# Holding a Surface of Mixed Charge

How does a binder hold a surface that changes character every few ångströms? This site offers an acidic helical face, then a basic patch beside another acid, then a greasy turn running into a proline-containing loop. A charge that suits one part may be repelled by its neighbor.

The target is a universal stress protein from Nitrospirota; the binder is a nanobody. Every structure and every binding outcome here is a computer prediction, not a laboratory measurement.

Target sequence: MRRDYRRVMVVINGSMDVLKHGAKMAKEDNCRVTALKVLPEYEGDLSLVGVSNIEEALNSGREKVEQEIRDFAKHENVSIRTRIEYGDITEKIIEAVEDEETDLVIMGVKKQSIIDKILGDRTLDKVFSLVPCPLMVVRV

Starting nanobody: DVQLQASGGGSVQAGGSLRLSCVASQNVFGGRSSGWYRQVPGSQRERVALISDSYTLYAGSVEGRFTISRDNAKNSIYLQMNNLKPEDSAVYYCRAAGGSLYWGQGTQVTVSS

Modelled complex:
């Protein structure tokens, strides 16, 4: 049975290069592509940081990511939807996949070593084990 | 063409326990994730717990109180629910993800004060 991917989610975790794989699919397969970025939640005492400074930092971070995705989409002449989440990356990937009925997740891995795995970043392994749709892993 | 049958719901007082079971007609729980979801009328279905070969994931509201488990020999997953609270009242659904998504019928859980 042929599998048609219609709703593709590209998880941005470090490098924008992962988006080129989603862009290729959008051009060739006419699928909807969503770029997902999960940012850390604010932690700590708000009085120590100041509310306006925190809001500016969060807005600047979100705006920077949104602008980078827009610039990439314009350069590639494709439509890419943007989804920004805050919190645990594994939990937010699964949530976003369910919300958007994603039928393919694309994640990039760095050329990184067993050392990162030993030191405890298990995001890829958790997503692979828990996400309810296929996962494409690309080297970035 | 896969059938999932959820059971074990019922009424209990707060602090009580229930154990939900979900039996599949085929071996669909091995591999990727399977799990339990719940829905209160008028709300979206909420993820409660997932299990895979290597990991479990719980909603924060149930962590420490609920335990998901799997028995591949019986084509079954379970949800042990302890220290139940009124806000746990919902219809509970099981799900398997293999090559396709499979959902069971719901089983009602009602927790009274």
């Amino acid at each position: 049975m042929r599998r048609d991917y219609r709703r593709v989610m590209v998880v941005i975790n470090g490098s924008m290069d992962v988006l080129k794989h989603g862009a290729k699919m959008a051009k060739e397969d006419n699928c909807r592509v969503t770029a997902l970025k999960v940012l850390p939640e604010y932690e700590g005492d708000l009085s120590l940081v100041g509310v306006s400074n925190i809001e500016e930092a969060l807005n600047s971070g979100r705006e920077k990511v949104e602008q980078e995705i827009r610039d990439f989409a314009k350069h590639e002449n494709v439509s890419i939807r943007t989804r920004i989440e805050y919190g645990d990356i594994t939990e937010k990937i699964i949530e976003a996949v369910e919300d958007e009925e994603t039928d393919l997740v694309i994640m990039g891995v760095k050329k990184q070593s067993i050392i990162d795995k030993i030191l405890g970043d298990r995001t890829l392994d958790k997503v692979f084990s828990l996400v309810p749709c296929p996962l494409m892993v690309v080297r970035v | 063409d896969v059938q999932l049958q959820a059971s074990g719901g019922g009424s209990v007082q707060a602090g009580g326990s229930l154990r939900l079971s979900c039996v599949a007609s085929q071996n669909v729980f091995g591999g990727r994730s399977s799990g339990w979801y719940r829905q209160v009328p008028g709300s979206q279905r909420e993820r409660v717990a997932l299990i895979s070969d290597s990991y479990t994931l719980y909603a924060g509201s149930v962590e420490g109180r609920f335990t998901i488990s799997r028995d591949n020999a019986k084509n079954s997953i379970y949800l042990q629910m302890n220290n139940l609270k009124p806000e746990d009242s919902a219809v509970y659904y099981c799900r398997a993800a293999g090559g396709s998504l499979y959902w069971g019928q719901g089983t009602q859980v009602t927790v009274s004060s």

Numbering runs sequentially along each chain and does not follow an antibody scheme.

On the target, Glu91, Ile94 and Glu98 line the acidic helix, Arg122, Asp125 and Lys126 form the mixed patch, and Ser129 and Leu130 lead into the loop from Val131 to Pro134. In the starting model, the binder's Arg47 and Arg95 form salt bridges with Glu98, Tyr37 hydrogen-bonds to it, and Tyr55 covers the mixed patch. This is the first baseline. Each step tries substitutions on the current baseline, and only a variant predicted to be better replaces it.

## S33T and R95K

Would you expect S33T with R95K to loosen this binder's hold on the target? Ser33, in CDR1, hydrogen-bonds to the backbone of Leu130 and packs against it; Arg95, in CDR3, forms a salt bridge with Glu98.

Prediction: Yes, it loosens, and the baseline stays. Thr33 keeps the bond to Leu130's backbone and adds one to Ser129's, but Lys95 has no steady contact and Ala97 loses its packing on Pro132. The missing salt bridge is a likely cause.

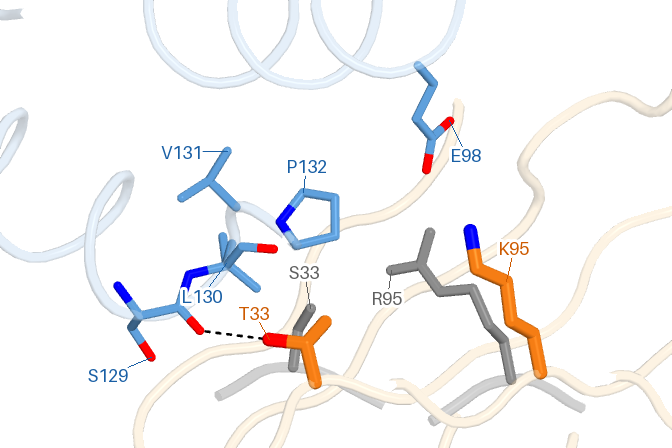
Close-up of S33T and R95K, with the old side chains in gray, the new ones in orange, and target residues including Glu98 and Leu130 in blue. These views use one predicted model apiece and draw its polar contacts as dashes; the text follows the consensus of the predictions, so the two can differ.

## R95F and G99W

Consider R95F with G99W. Does the pair raise, lower, or preserve binding to the target? Arg95 pairs with Glu98, while Gly99, also in CDR3, has no steady target contact.

Prediction: Lowers it, by a large margin; the baseline stays. The model finds no trustworthy pose, so new contacts cannot be read. Phe95 has no charge to offer Glu98, which probably contributes.

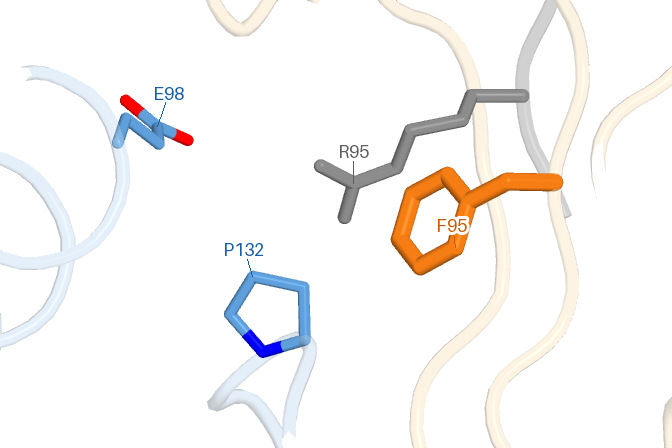
Close-up of R95F near target residues Glu98 and Pro132.

## S52A and R95P

If S52A and R95P went into the binder, would the complex be more or less stable? Ser52, in CDR2, packs on Ser129; Arg95 again holds Glu98.

Prediction: Far less stable, and the baseline stays. No reliable pose emerges. Proline, like phenylalanine, cannot replace arginine's charge, though the share owed to Ala52 is unknown.

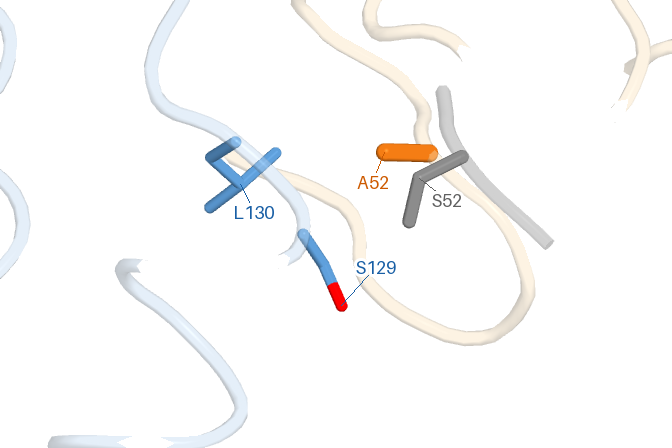
Close-up of S52A near target residues Ser129 and Leu130.

## S52D and G99R

Would you expect S52D with G99R to loosen the hold on the target? Ser52 packs on Ser129, and Gly99 touches nothing steadily.

Prediction: Yes, it loosens greatly, so the baseline stays. The pose is too uncertain to show what Asp52 or Arg99 meets. Both substitutions add charge and bulk, but the contacts do not say which one hurts.

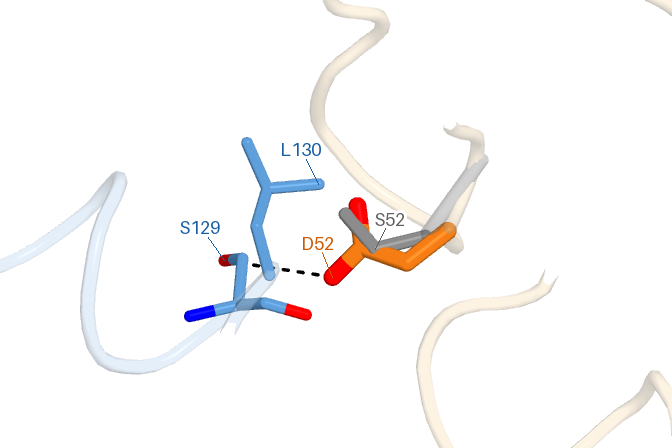
Close-up of S52D near target residues Ser129 and Leu130.

## Y55E and R95H

Consider Y55E with R95H. Does binding rise, fall, or hold? Tyr55, in CDR2, hydrogen-bonds to Asp125 and packs on Asp125, Lys126, Ser129 and Leu130. Arg95 bridges to Glu98.

Prediction: Lowers it; the baseline stays. Glu55 gains a salt bridge with Arg122 and still packs on Lys126, Ser129 and Leu130. Arg47 now packs on Glu98, and Ser54 hydrogen-bonds to Ser129. His95, however, has no steady contact, and losing the Glu98 bridge may outweigh these gains.

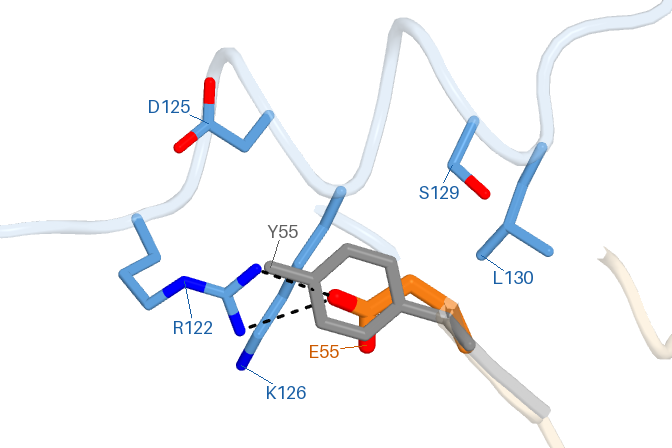
Close-up of Y55E near target residues Arg122, Asp125, Lys126, Ser129 and Leu130.

## S52G and S54E

If S52G and S54E went in together, would the complex be more or less stable? Ser52 packs on Ser129, and its CDR2 neighbor Ser54 only grazes that residue.

Prediction: More stable. This variant becomes the baseline. Gly52 makes only slight contact with Ser129 and Leu130, Glu54 lightly meets Arg122 and Ser129, and Asp53's backbone gains a hydrogen bond to Ser129. Tyr55 loses its bond to Asp125. An acid near Arg122 is a plausible benefit, but the pair was not separated.

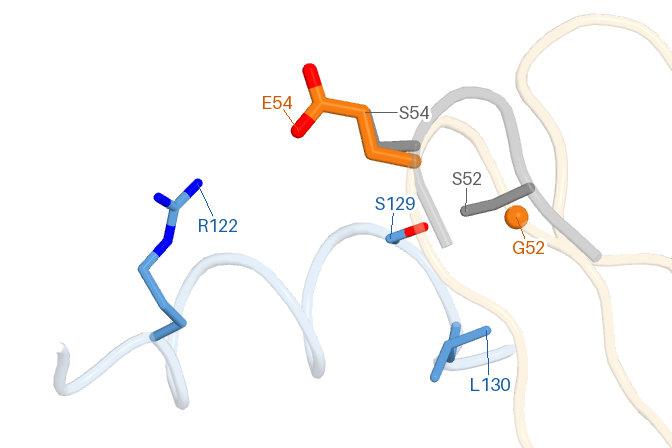
Close-up of S52G and S54E near target residues Arg122, Ser129 and Leu130.

## G52R and Y55E

Would you expect G52R with Y55E to loosen the hold? Gly52 lightly touches Ser129 and Leu130. In this baseline, Tyr55 hydrogen-bonds to Arg122 and packs on Asp125, Lys126, Ser129 and Leu130.

Prediction: Yes, it loosens greatly; the baseline stays. No dependable pose results. Replacing Tyr55 gives up an aromatic ring with broad packing, a likely contributor alongside the bulky Arg52.

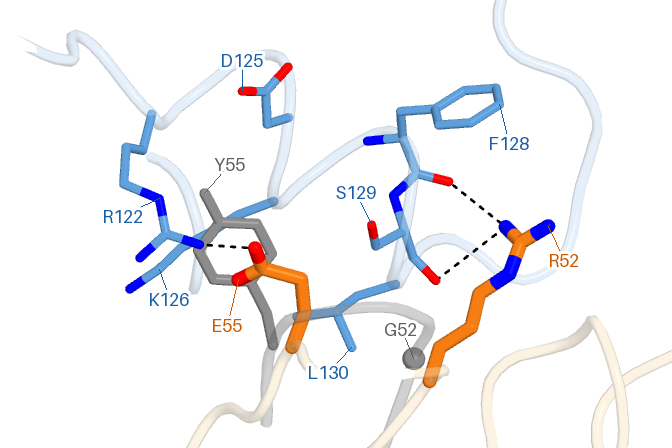
Close-up of Y55E and G52R near target residues including Arg122, Lys126 and Ser129.

## S33F and E54H

Consider S33F with E54H. Does the pair raise, lower, or preserve binding? Ser33 bonds to Leu130's backbone and packs on its side chain; Glu54 lies lightly against Arg122 and Ser129.

Prediction: Lowers it sharply, and the baseline stays. The new contacts cannot be resolved. Phe33 is much larger and lacks the hydroxyl that serine uses, which may explain part of the drop.

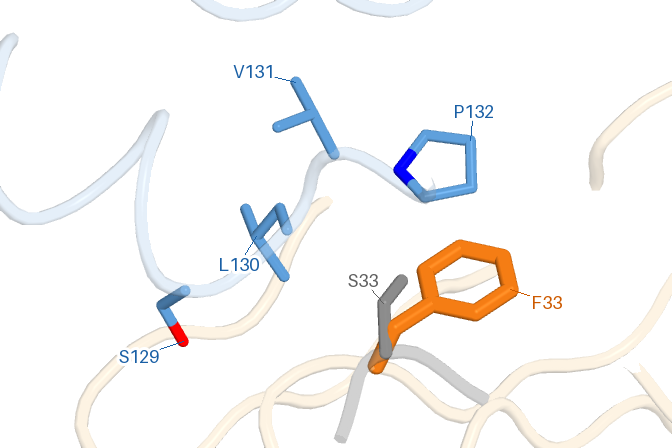
Close-up of S33F near target residues Ser129, Leu130, Val131 and Pro132.

## D53G and G99E

If D53G and G99E went in, would the complex be more or less stable? Asp53, in CDR2, hydrogen-bonds to Ser129 through its backbone, and Gly99 has no steady contact.

Prediction: More stable. The baseline now carries both substitutions. Gly53 merely grazes Ser129 and Glu99 reaches nothing steadily, while Tyr55 adds packing on Arg122. These contacts do not clearly account for the gain, nor show which substitution matters.

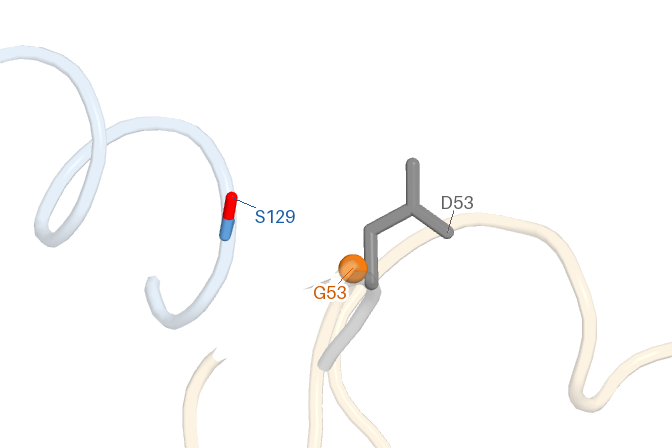
Close-up of D53G near target residue Ser129.

## L50D and E54A

Would you expect L50D with E54A to loosen the hold? Leu50, in CDR2, packs on Ile94. In this baseline, Glu54 forms a salt bridge with Arg122.

Prediction: Yes, it loosens greatly; the baseline stays. No confident arrangement appears. Ala54 cannot form the salt bridge and Asp50 replaces a greasy side chain with a charged one; either could contribute.

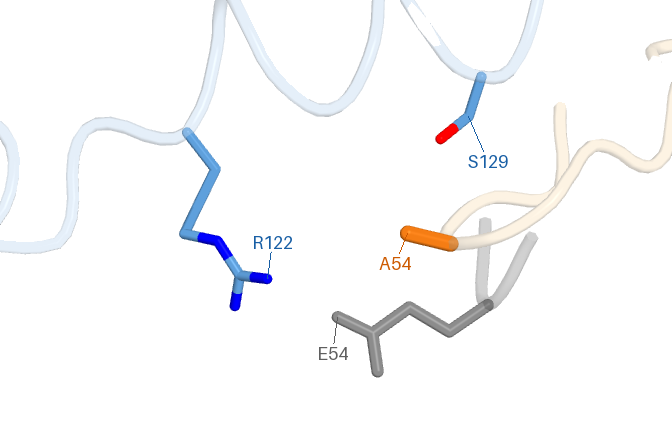
Close-up of E54A, laid onto the earlier design's pose, near target residues Arg122 and Ser129.

## G52N and L57N

Consider G52N with L57N. Does binding rise, fall, or hold? Gly52 brushes Ser129 and Leu130, and Leu57, in CDR2, packs on Glu91.

Prediction: Lowers it sharply, so the baseline stays. Yet contacts increase: Asn52 packs on Ser129 and hydrogen-bonds to its backbone, Asn57 hydrogen-bonds to Glu91, Arg47 bridges to Glu91, and Leu50 packs on Leu130. The contacts do not explain the fall.

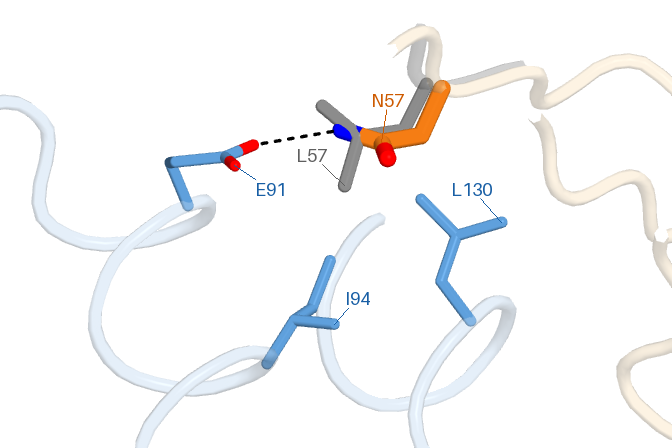
Close-up of L57N near target residues Glu91, Ile94 and Leu130.

## R32T and G52H

If R32T and G52H went in, would the complex be more or less stable? Arg32, in CDR1, lightly touches Ser129 and the loop from Val131 to Pro134; Gly52 grazes Ser129 and Leu130.

Prediction: Far less stable; the baseline stays. The pose is unreliable. Thr32 is shorter and uncharged, so it may lose arginine's long reach, but His52 could equally be at fault.

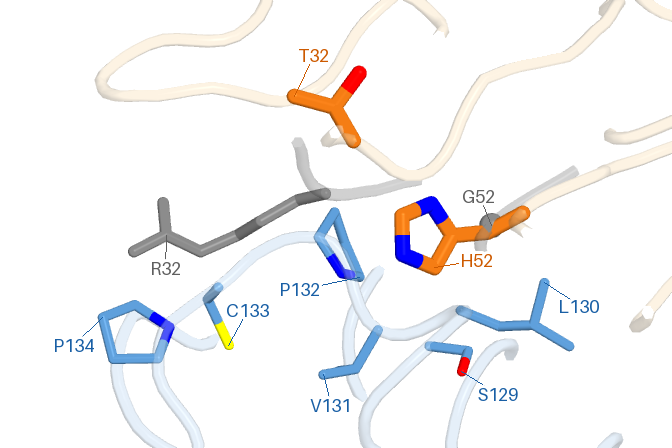
Close-up of R32T and G52H near target residues from Ser129 to Pro134.

## S33I and L57R

Would you expect S33I with L57R to loosen the hold? Ser33 bonds to Leu130's backbone, and Leu57 packs on Glu91.

Prediction: Yes, it loosens greatly, and the baseline stays. No pose can be trusted. Ile33 cannot make serine's side-chain hydrogen bond, a likely cost. Arg57's charge might have suited Glu91, but any such benefit does not rescue the pair.

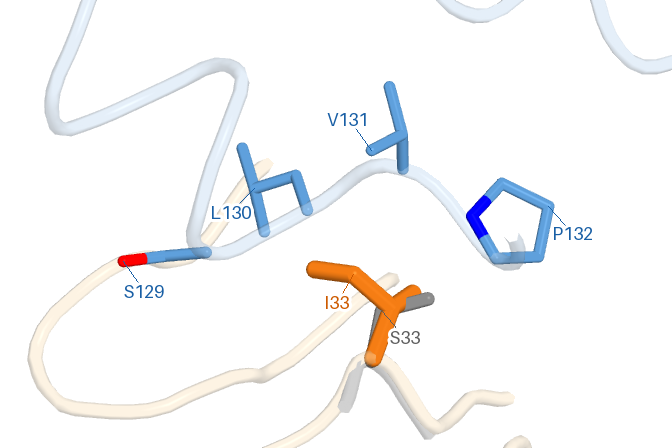
Close-up of S33I, laid onto the earlier design's pose, near target residues from Ser129 to Pro132.

## Y55R and L57E

Consider Y55R with L57E. Does the pair raise, lower, or preserve binding? Tyr55 hydrogen-bonds to Arg122 and packs from there to Leu130; Leu57 packs on Glu91.

Prediction: Lowers it sharply; the baseline stays. Arg55 bridges to Asp125 but sits near the like-charged Lys126, Glu57 faces Glu91, and Glu54 loses its bridge to Arg122. Like charges brought together are a likely reason.

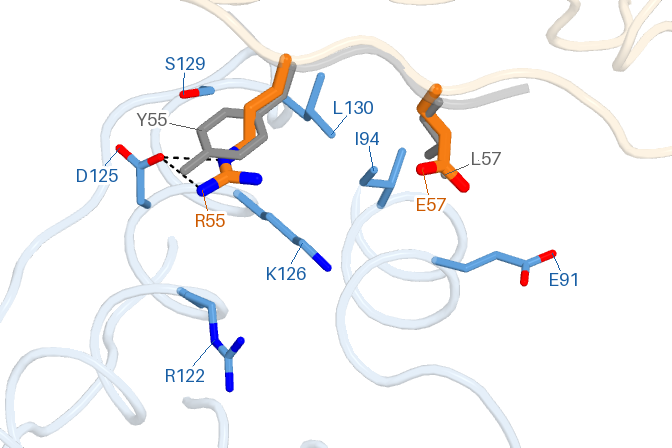
Close-up of Y55R and L57E near target residues including Glu91, Arg122, Asp125 and Lys126.

## S33K and G52D

If S33K and G52D went in, would the complex be more or less stable? Ser33 holds Leu130's backbone, while Gly52 makes only slight contact.

Prediction: Far less stable, so the baseline stays. The contacts are unresolved. Lys33 puts a long, charged chain where a small one fits against Leu130, which may be part of the problem.

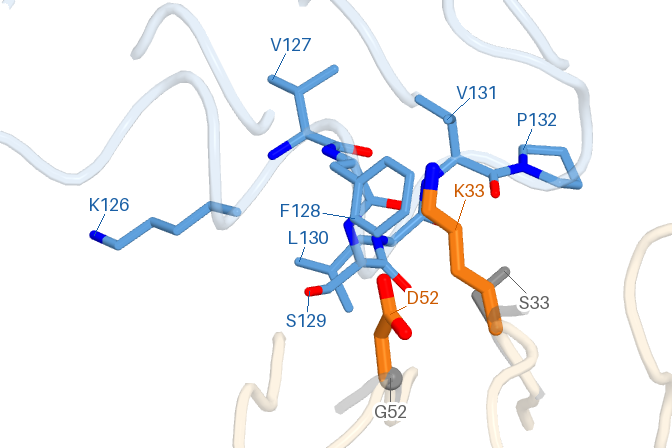
Close-up of S33K and G52D, laid onto the earlier design's pose, near target residues from Lys126 to Pro132.

## S33A and G52S

Would you expect S33A with G52S to loosen the hold? Ser33 both bonds to and packs on Leu130; Gly52 barely meets Ser129 and Leu130.

Prediction: Yes, it loosens greatly; the baseline stays. Ala33 keeps the packing but loses the hydrogen bond, and Ala97 leaves Pro132. Ser52 gains packing and several hydrogen bonds with Ser129, and Leu57 packs on Leu130. Losing Ser33's hydroxyl is a likely contributor, though the size of the fall remains puzzling.

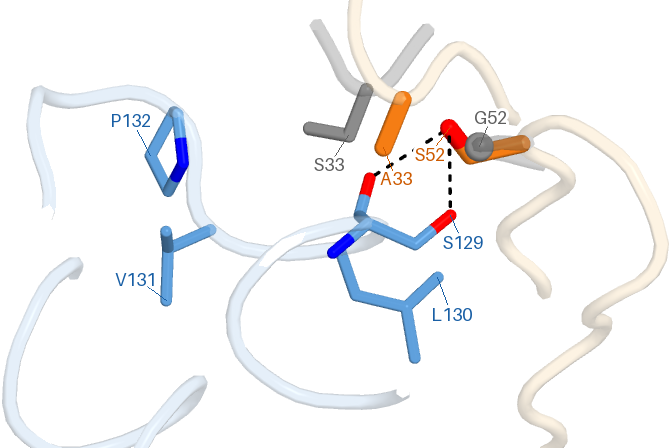
Close-up of S33A and G52S near target residues from Ser129 to Pro132.

## Y55F and R95W

Consider Y55F with R95W. Does binding rise, fall, or hold? Tyr55 packs across the mixed patch and hydrogen-bonds to Arg122; Arg95 bridges to Glu98.

Prediction: Lowers it, and the baseline stays. Phe55 keeps all the packing but loses the hydrogen bond. Trp95 packs on Pro132 instead of pairing with Glu98. The loss of these two polar contacts fits the result.

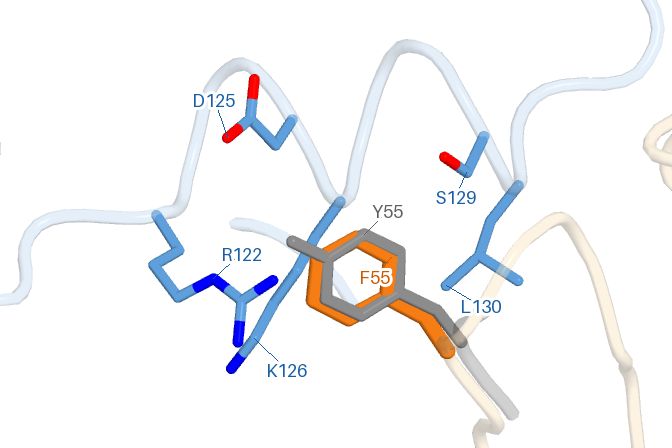
Close-up of Y55F near target residues Arg122, Asp125, Lys126, Ser129 and Leu130.

## R95L and L101I

If R95L and L101I went in, would the complex be more or less stable? Arg95 bridges to Glu98, and Leu101, in CDR3, lightly touches Pro132.

Prediction: Less stable; the baseline stays. Ile101 keeps the same faint touch, while Leu95 finds no steady partner. The lost salt bridge is the likelier cause.

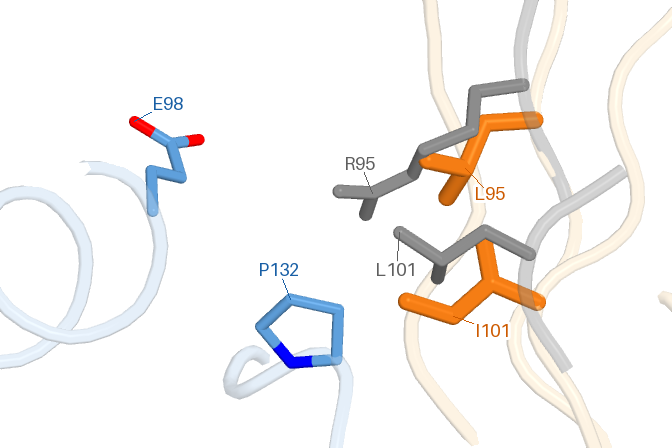
Close-up of R95L and L101I near target residues Glu98 and Pro132.

## The design that stands

The best design is therefore the baseline carrying S52G, D53G, S54E and G99E. It is predicted to bind far better than the start, with moderate confidence in its interface.

Final nanobody: DVQLQASGGGSVQAGGSLRLSCVASQNVFGGRSSGWYRQVPGSQRERVALIGGEYTLYAGSVEGRFTISRDNAKNSIYLQMNNLKPEDSAVYYCRAAGESLYWGQGTQVTVSS

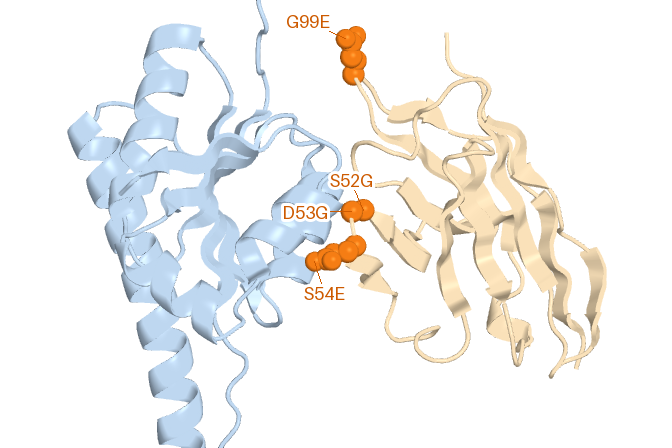
The whole final complex, with the target in pale blue, the binder in pale orange, and the side chains that differ from the start as orange spheres.

## What this target wants from a binder

Against the acidic helix, the predictions favor arginine at 95: every replacement tried, including lysine and histidine, loses the Glu98 salt bridge or gives no clear pose, and ranks lower. Each came with a partner, so its own cost is uncertain. Arg47 and Tyr37 also meet Glu98 but were never varied.

At the mixed patch, they favor tyrosine at 55, combining a broad aromatic face with a polar group. An acid at 54 suits Arg122. Leucine at 50 and 57 is the safer choice, though both were tested only in pairs.

Near Leu130, a small side chain with a hydroxyl fits at 33. Threonine keeps the bond, but its own effect is unresolved. Glycine at 52 is favored in the improved design, even over residues that make more contacts.

What should be avoided? Bulk at 33, like charges facing Glu91 or Lys126, and the assumption that more contacts mean tighter predicted binding.